# Changing a minibinder along a methyltransferase strand

An aspartate sits midway along the strand that this minibinder recognizes on its target, a methyltransferase domain-containing protein from Sphaerisporangium.

Target sequence: MTARGSRSGHRAAQAGAFDRIGERYDEAFPYKGGQIASAEWVLRKLRPGARVLDVGCGTGLPTARQFVDAGCDVTGIDISPVMLSLAAKHVPEADLRQMDIVDLDVGLGRFDAVVAYFSLSMLRRDEIMTTLLTLHELLVPGGWLALGMVEIDVDDAPVRVLGTPVRMTGYARYALRAVVQEAGFSVREQMDLAYVPATDDEPLEMQLFLNCRRNTF

Starting binder, 63 residues: MKRIKIEIYRNPEDGGKTVNADLTIDDDGDEETILLRLPTRAQLDAFLEDYMADMDEVEIIDR

Co-folded model of the target and the binder:
Amino acid sequence: MTARGSRSGHRAAQAGAFDRIGERYDEAFPYKGGQIASAEWVLRKLRPGARVLDVGCGTGLPTARQFVDAGCDVTGIDISPVMLSLAAKHVPEADLRQMDIVDLDVGLGRFDAVVAYFSLSMLRRDEIMTTLLTLHELLVPGGWLALGMVEIDVDDAPVRVLGTPVRMTGYARYALRAVVQEAGFSVREQMDLAYVPATDDEPLEMQLFLNCRRNTF
Amino acid sequence: MKRIKIEIYRNPEDGGKTVNADLTIDDDGDEETILLRLPTRAQLDAFLEDYMADMDEVEIIDR
């Protein structure tokens, strides 16, 4: 067993834990305005037929559906077969592939835009940097990256999400900005959004959205 | 010349539970935008201090 294969199995187990949280999360934080707005910002830069990669596409909602409805050619990847089964129902137009994010390579083709909403948190910080460099190569020069992450300053740390133990990675906001800039992106729009939970029982969640442009090198 | 315009308003999406600030930063014509949303004005003001620190001009509008 390779170290890469072992970590892929580990990430699949973590994705399963997040899948089980999913419905409870939507009850606690019903507002998806930031993710919808971030994707819409990218869409305004694209032409119909643009190629879009959705990294960690989940159920395909809302994001893959947004891009398909706008006439984009969407490829969605996710490590969870459960999520991809739902995505196939929700977004049958998309080219859906089961894939670990760390297995992305330039052979997937060239894209006009890449989006990654809350999917990079399952990687270590060194894997996130490697992934961002791969996404840079997967984008056309001057292409667009939209990234969404929960703000938390940890690297592959045990945390609890709605009482469920998971491992998470994240950054403080200025650190995340510096990370994407180091990978060859300029940040064109940033949204640092507090989401107040629907009930008093749940802690506030800070979501960071960075809408970026790949440099032309 | 580096300028910042900050517009502060209650978040209409959650019925005013949180406070938004729309930041427009212009660095000699190179413009970027930032949206901040925090639970209270005091928390928002604390975050805004970091954005204003290196600006030649600051404009703040409470809406």

That aspartate is D192. The binder's third strand forms backbone hydrogen bonds with it and with target Q190 and A194, while its helix rests against target R173. All structures are computed, and each gain or loss reflects how a structure predictor rates the interface, not a measurement. Changes are always in the binder.

## Y51E

Helix residue Y51 only grazes target R173, Y174, Q190 and D192. What happens with glutamate in its place?

The result is a predicted loss, with no reliable placement of the binder. Glutamate removes an aromatic ring and may bring an unwelcome negative charge near target D192.

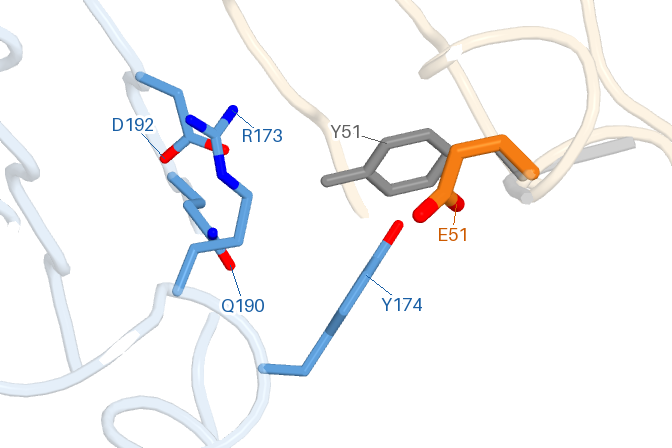
Y51E overlaid on the earlier pose, with the old side chain gray, the new one orange, and target R173, Y174, Q190 and D192 blue. Each close-up shows one of several predicted models, with close polar atoms joined by dashes; the text goes by what most predictions agree on, which may be fewer bonds.

## D50E

D50, also on the helix, brushes target Y174. What does a longer acid do?

Predicted binding is about the same, so the starting design remains the running best. E50 lies against target Y174 and hydrogen-bonds to it, but binder L38 leaves target M206. The effects may cancel.

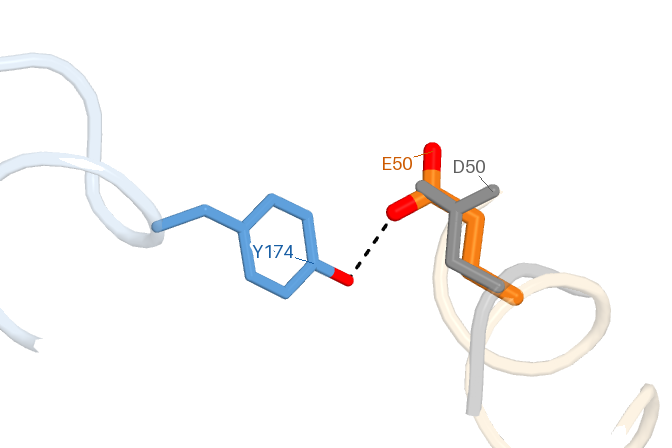
D50E beside target Y174.

## E13T, L35F, R37P and L38Y

Loop residue E13 has no lasting target contact. On the third strand, L35 pairs with target Q190 and D192, R37 pairs with D192 and A194, and L38 meets M206. How does replacing all four fare?

This candidate brings a predicted loss and an uncertain pose. Proline lacks the backbone NH used in strand pairing, which makes R37P a plausible cause, though it is not tested alone.

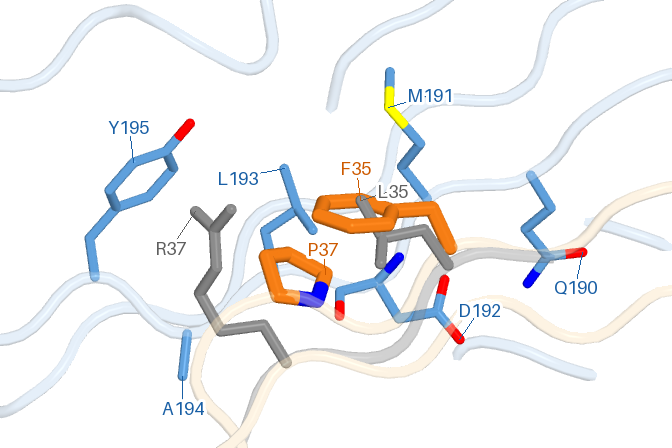
R37P and L35F overlaid on the earlier pose, along target Q190 to Y195.

## T33N, L35Y, L36Y and D50L

Strand residues T33 and L35 bond to the target's backbone, with L35 also leaning on target M191 and L193. L36 meets target D192, and D50 skims Y174. What follows from replacing them?

A predicted loss follows, and the new contacts cannot be trusted. The tyrosines may crowd the paired strands, while D50L removes a charge near target R173.

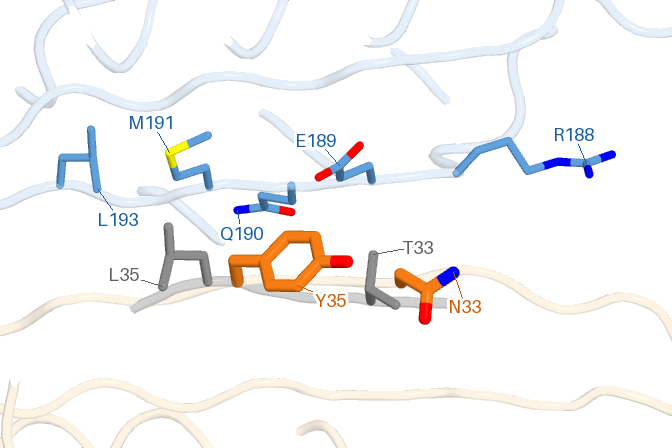
L35Y and T33N with target R188, E189, Q190, M191 and L193.

## D14I, T33Y, I34S and R37A

D14 lies in a loop without a steady partner. T33 and I34 contact target Q190, and R37 rests on target L193. How do these four changes affect the interface?

They give a predicted loss, leaving no dependable pose. Serine and alanine offer less packing surface and favor strands less than the residues they replace, which could loosen the binding edge.

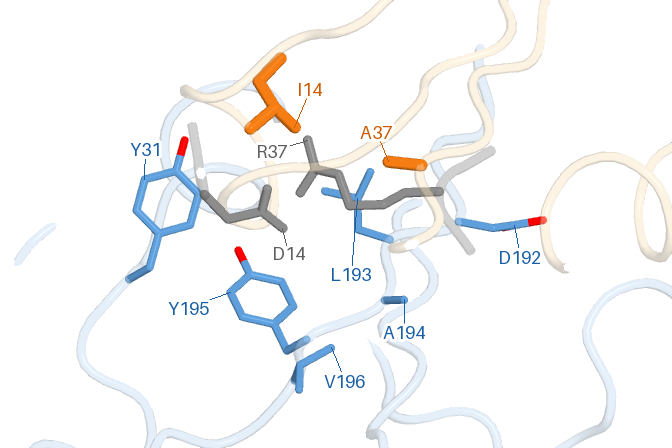
R37A and D14I with target Y31 and D192 to V196.

## D14N, E32M, R37L and D50F

Strand residue E32 forms a salt bridge with target R177. R37 lies along target D192 to A194, D50 brushes Y174, and D14 has no regular partner. What if all four lose their charges?

The outcome is a predicted loss, with the binder's position unresolved. Removing acids that face an arginine-rich site may contribute, but no single change can be blamed.

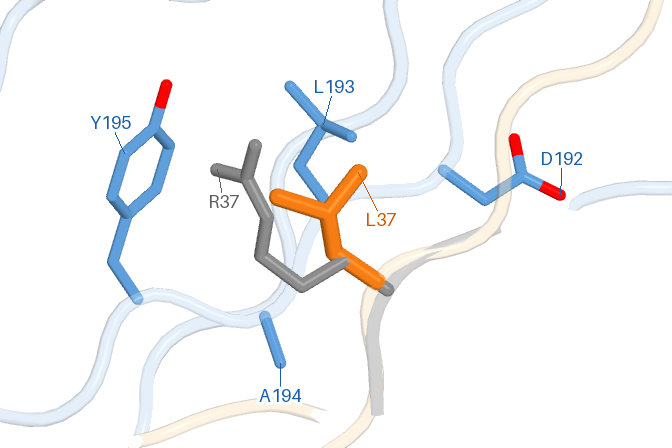
R37L overlaid on the earlier pose, beside target D192 to Y195.

## E32M and R37M

What happens when methionines replace both E32, the partner of target R177, and R37, which rests on target L193?

The prediction is essentially unchanged, and neither change is kept. M32 lies against target R177 and Q190. M37 preserves the backbone pairing and touches target L193 and Y195, while binder P39 slips from A194. Long, flexible methionine may replace enough of the original interactions to make these charges dispensable as a pair.

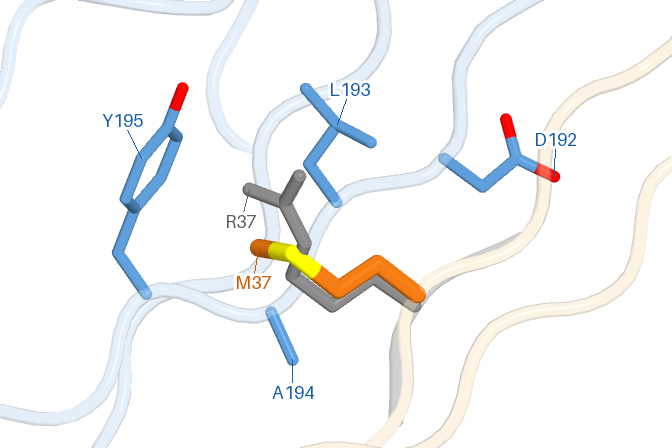
R37M beside target D192, L193, A194 and Y195.

## E13K

Loop residue E13 makes no sustained contact with the target. Does reversing its charge matter?

It causes a predicted loss, and the binder no longer docks convincingly. The contacts do not explain this result.

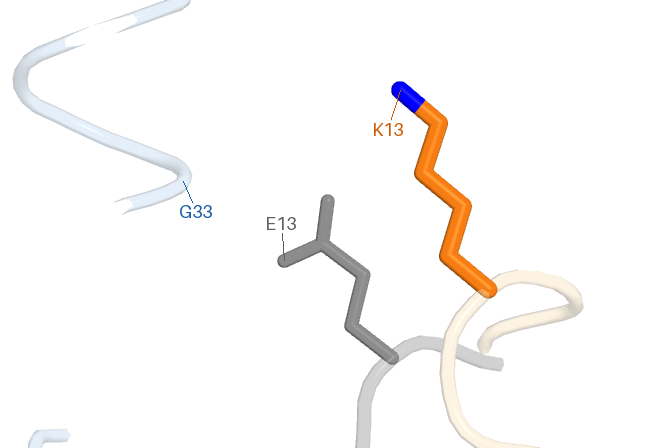
E13K with target G33.

## K17R, E32R, L35I and L38F

K17 sits in a loop without a steady partner. E32 pairs with target R177, L35 lies on M191 and L193, and L38 meets M206. How does this candidate compare?

It registers a predicted loss and has no trustworthy pose. Repulsion between the new R32 and target R177 is a reasonable suspect, although the reshaped hydrophobic side chains could also fit poorly.

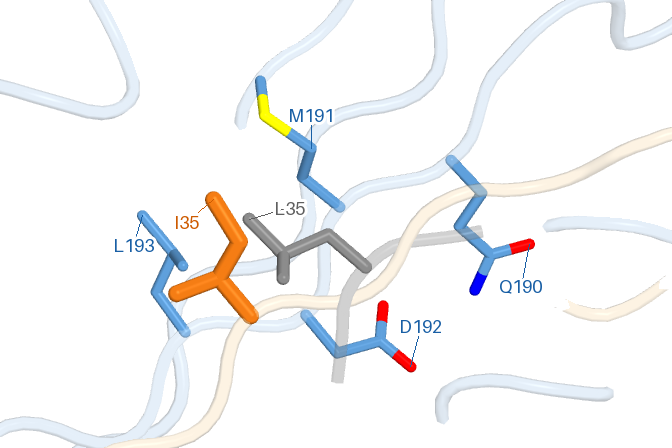
L35I beside target Q190 to L193.

## R37K

R37 bonds through its backbone to target D192 and A194 and leans on L193. What does lysine, with the same charge, do here?

Lysine produces a predicted loss, with no clear placement. Since methionine is tolerated alongside E32M, side-chain shape and packing may matter more here than positive charge.

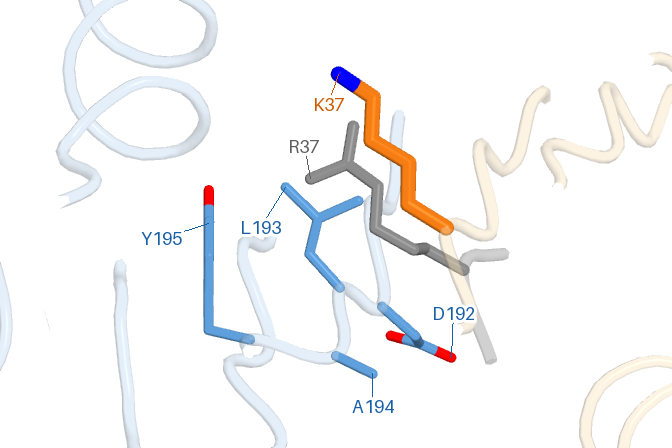
R37K beside target D192 to Y195.

## F47H and E49K

On the helix, F47 rests against target R173, while E49 has no regular target contact. What comes of histidine and lysine at these positions?

A large predicted gain makes this candidate the running best. H47 nestles against target R173 and D192 and hydrogen-bonds to both. Binder D50 gains a salt bridge with R173, and Y51 a hydrogen bond to target Q190, although L38 leaves M206.

Histidine keeps a flat ring while adding nitrogens that can donate or accept hydrogen bonds, which suits this charged patch. It is the likelier cause, since K49 finds no partner, but the two changes are not separated.

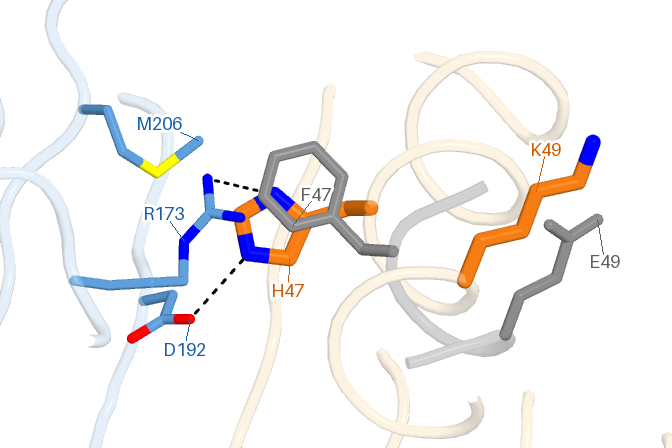
F47H and E49K with target R173, D192 and M206.

## R10P, D22L, T24S and L36I

R10 on the first strand and D22 and T24 on the second have no persistent target contacts. L36 touches target D192. What do these changes do on top of H47 and K49?

They yield a predicted gain, and all four join the running best. I36 still touches D192, and the other three remain without partners. Binder L38 regains target M206, while L35 loses its contact with L193. A subtle adjustment of the binder's sheet may be responsible.

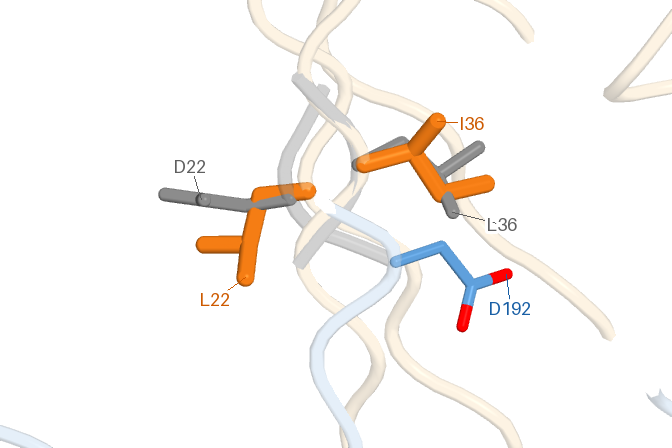
L36I and D22L with target D192.

## L44V

Helix residue L44 does not steadily touch the target. What is the effect of shortening it to valine?

The effect is a predicted gain, and V44 is carried forward. It has no target partner itself, but binder E32 now meets target V187, and T33 adds a backbone hydrogen bond with R188. I36 eases away from D192. The smaller side chain may let the helix and sheet settle differently, extending the strand pairing.

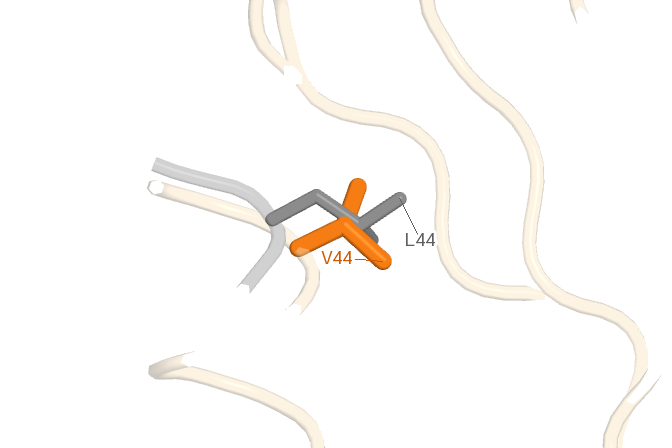
L44V, with no target residue close enough to be drawn.

## T33W and R37I

T33 now pairs with target R188 and Q190, and R37 with D192 and A194. How do tryptophan and isoleucine fare in their places?

Together they cause a large predicted loss. W33 keeps its bond to Q190 but not R188, and binder E32 leaves target V187. I37 retains the backbone pairing and contacts target M191 and L193. Bulky tryptophan may lift one end of the strand, though I37 could share the blame.

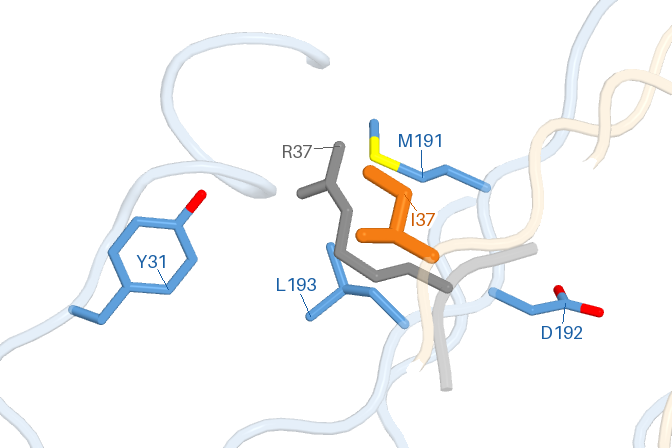
R37I with target Y31, M191, D192 and L193.

## I36Q and D50A

Strand residue I36 only skims target D192, whereas helix residue D50 forms a salt bridge with R173. What happens with glutamine and alanine?

The predicted loss is large. Q36 merely grazes target R173 and D192, and A50 brushes Y174. The salt bridge disappears, and binder H47 loses both its hydrogen bond and its packing with R173, although P39 gains contact with target A194. This suggests that D50 holds R173 in place for H47, but I36Q may also contribute.

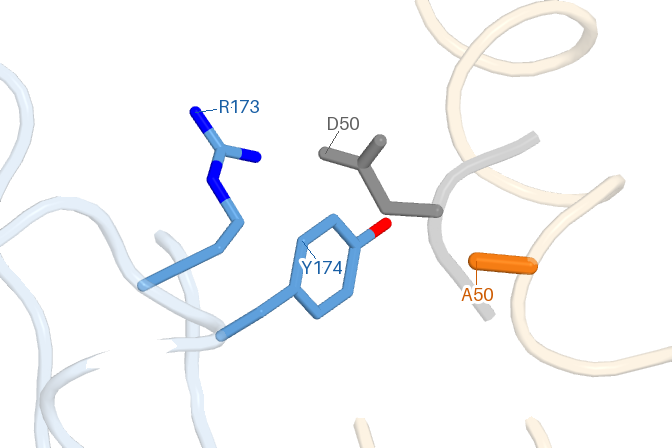
D50A beside target R173 and Y174.

## E32N, L35F, R37M and L38I

Along the third strand, E32 engages target R177 and V187, L35 and R37 pair with the target's backbone, and L38 touches M206. Where does changing all four lead?

It leads to a large predicted loss and no credible pose. E32N removes a salt bridge, and the changes at 35 and 38 may disturb packing. R37M, tolerated earlier with E32M, is a less obvious suspect.

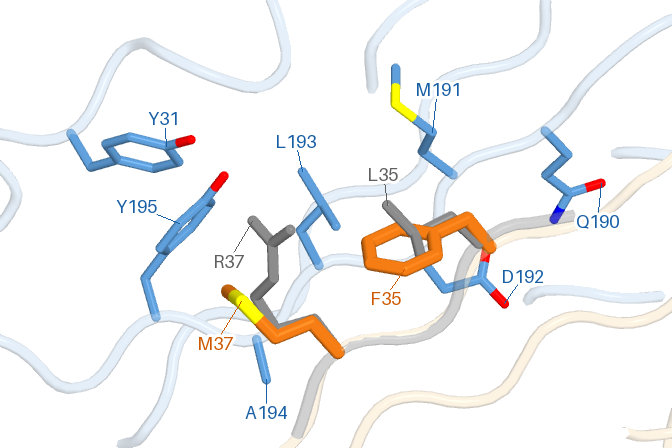
L35F and R37M with target Y31 and Q190 to Y195.

## What the predictions favor

The best design overall is the L44V candidate, which also carries R10P, D22L, T24S, L36I, F47H and E49K. It shows a large predicted gain over the start and a confidently modelled interface.

Final sequence: MKRIKIEIYPNPEDGGKTVNALLSIDDDGDEETILIRLPTRAQVDAHLKDYMADMDEVEIIDR

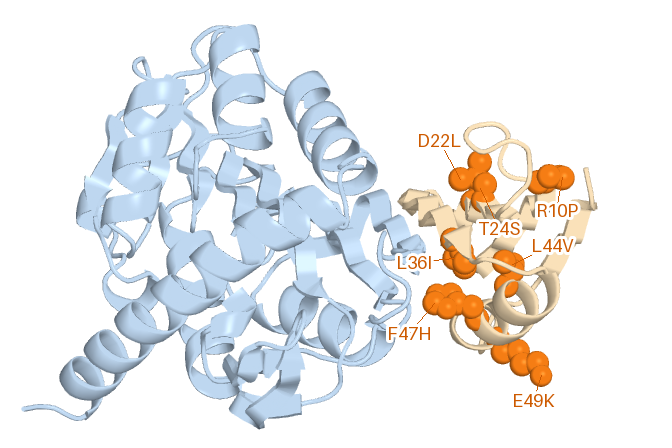
The final complex, with the target pale blue, the binder pale orange, and side chains that differ from the start as orange spheres.

The predictions favor a binder strand whose backbone, at T33, L35 and R37, pairs with target R188, Q190, D192 and A194. Around it, acidic E32 meets target R177, while nonpolar I34, L35, L38 and P39 cover Q190, M191, M206 and L204, respectively. Position 37 suits arginine, or possibly methionine, against target L193.

On the helix, they favor polar partners for target R173 and D192: a hydrogen-bonding ring at 47, an acid at 50 and tyrosine at 51. Valine at 44 appears to help indirectly.

Y51E, E13K and R37K are worth avoiding, since each gives a predicted loss alone. With less certainty, because the changes come in groups, the predictions also disfavor proline within the pairing strand, aromatic side chains at 33, 35 or 38, a positive charge at 32, and removal of the acid at 50.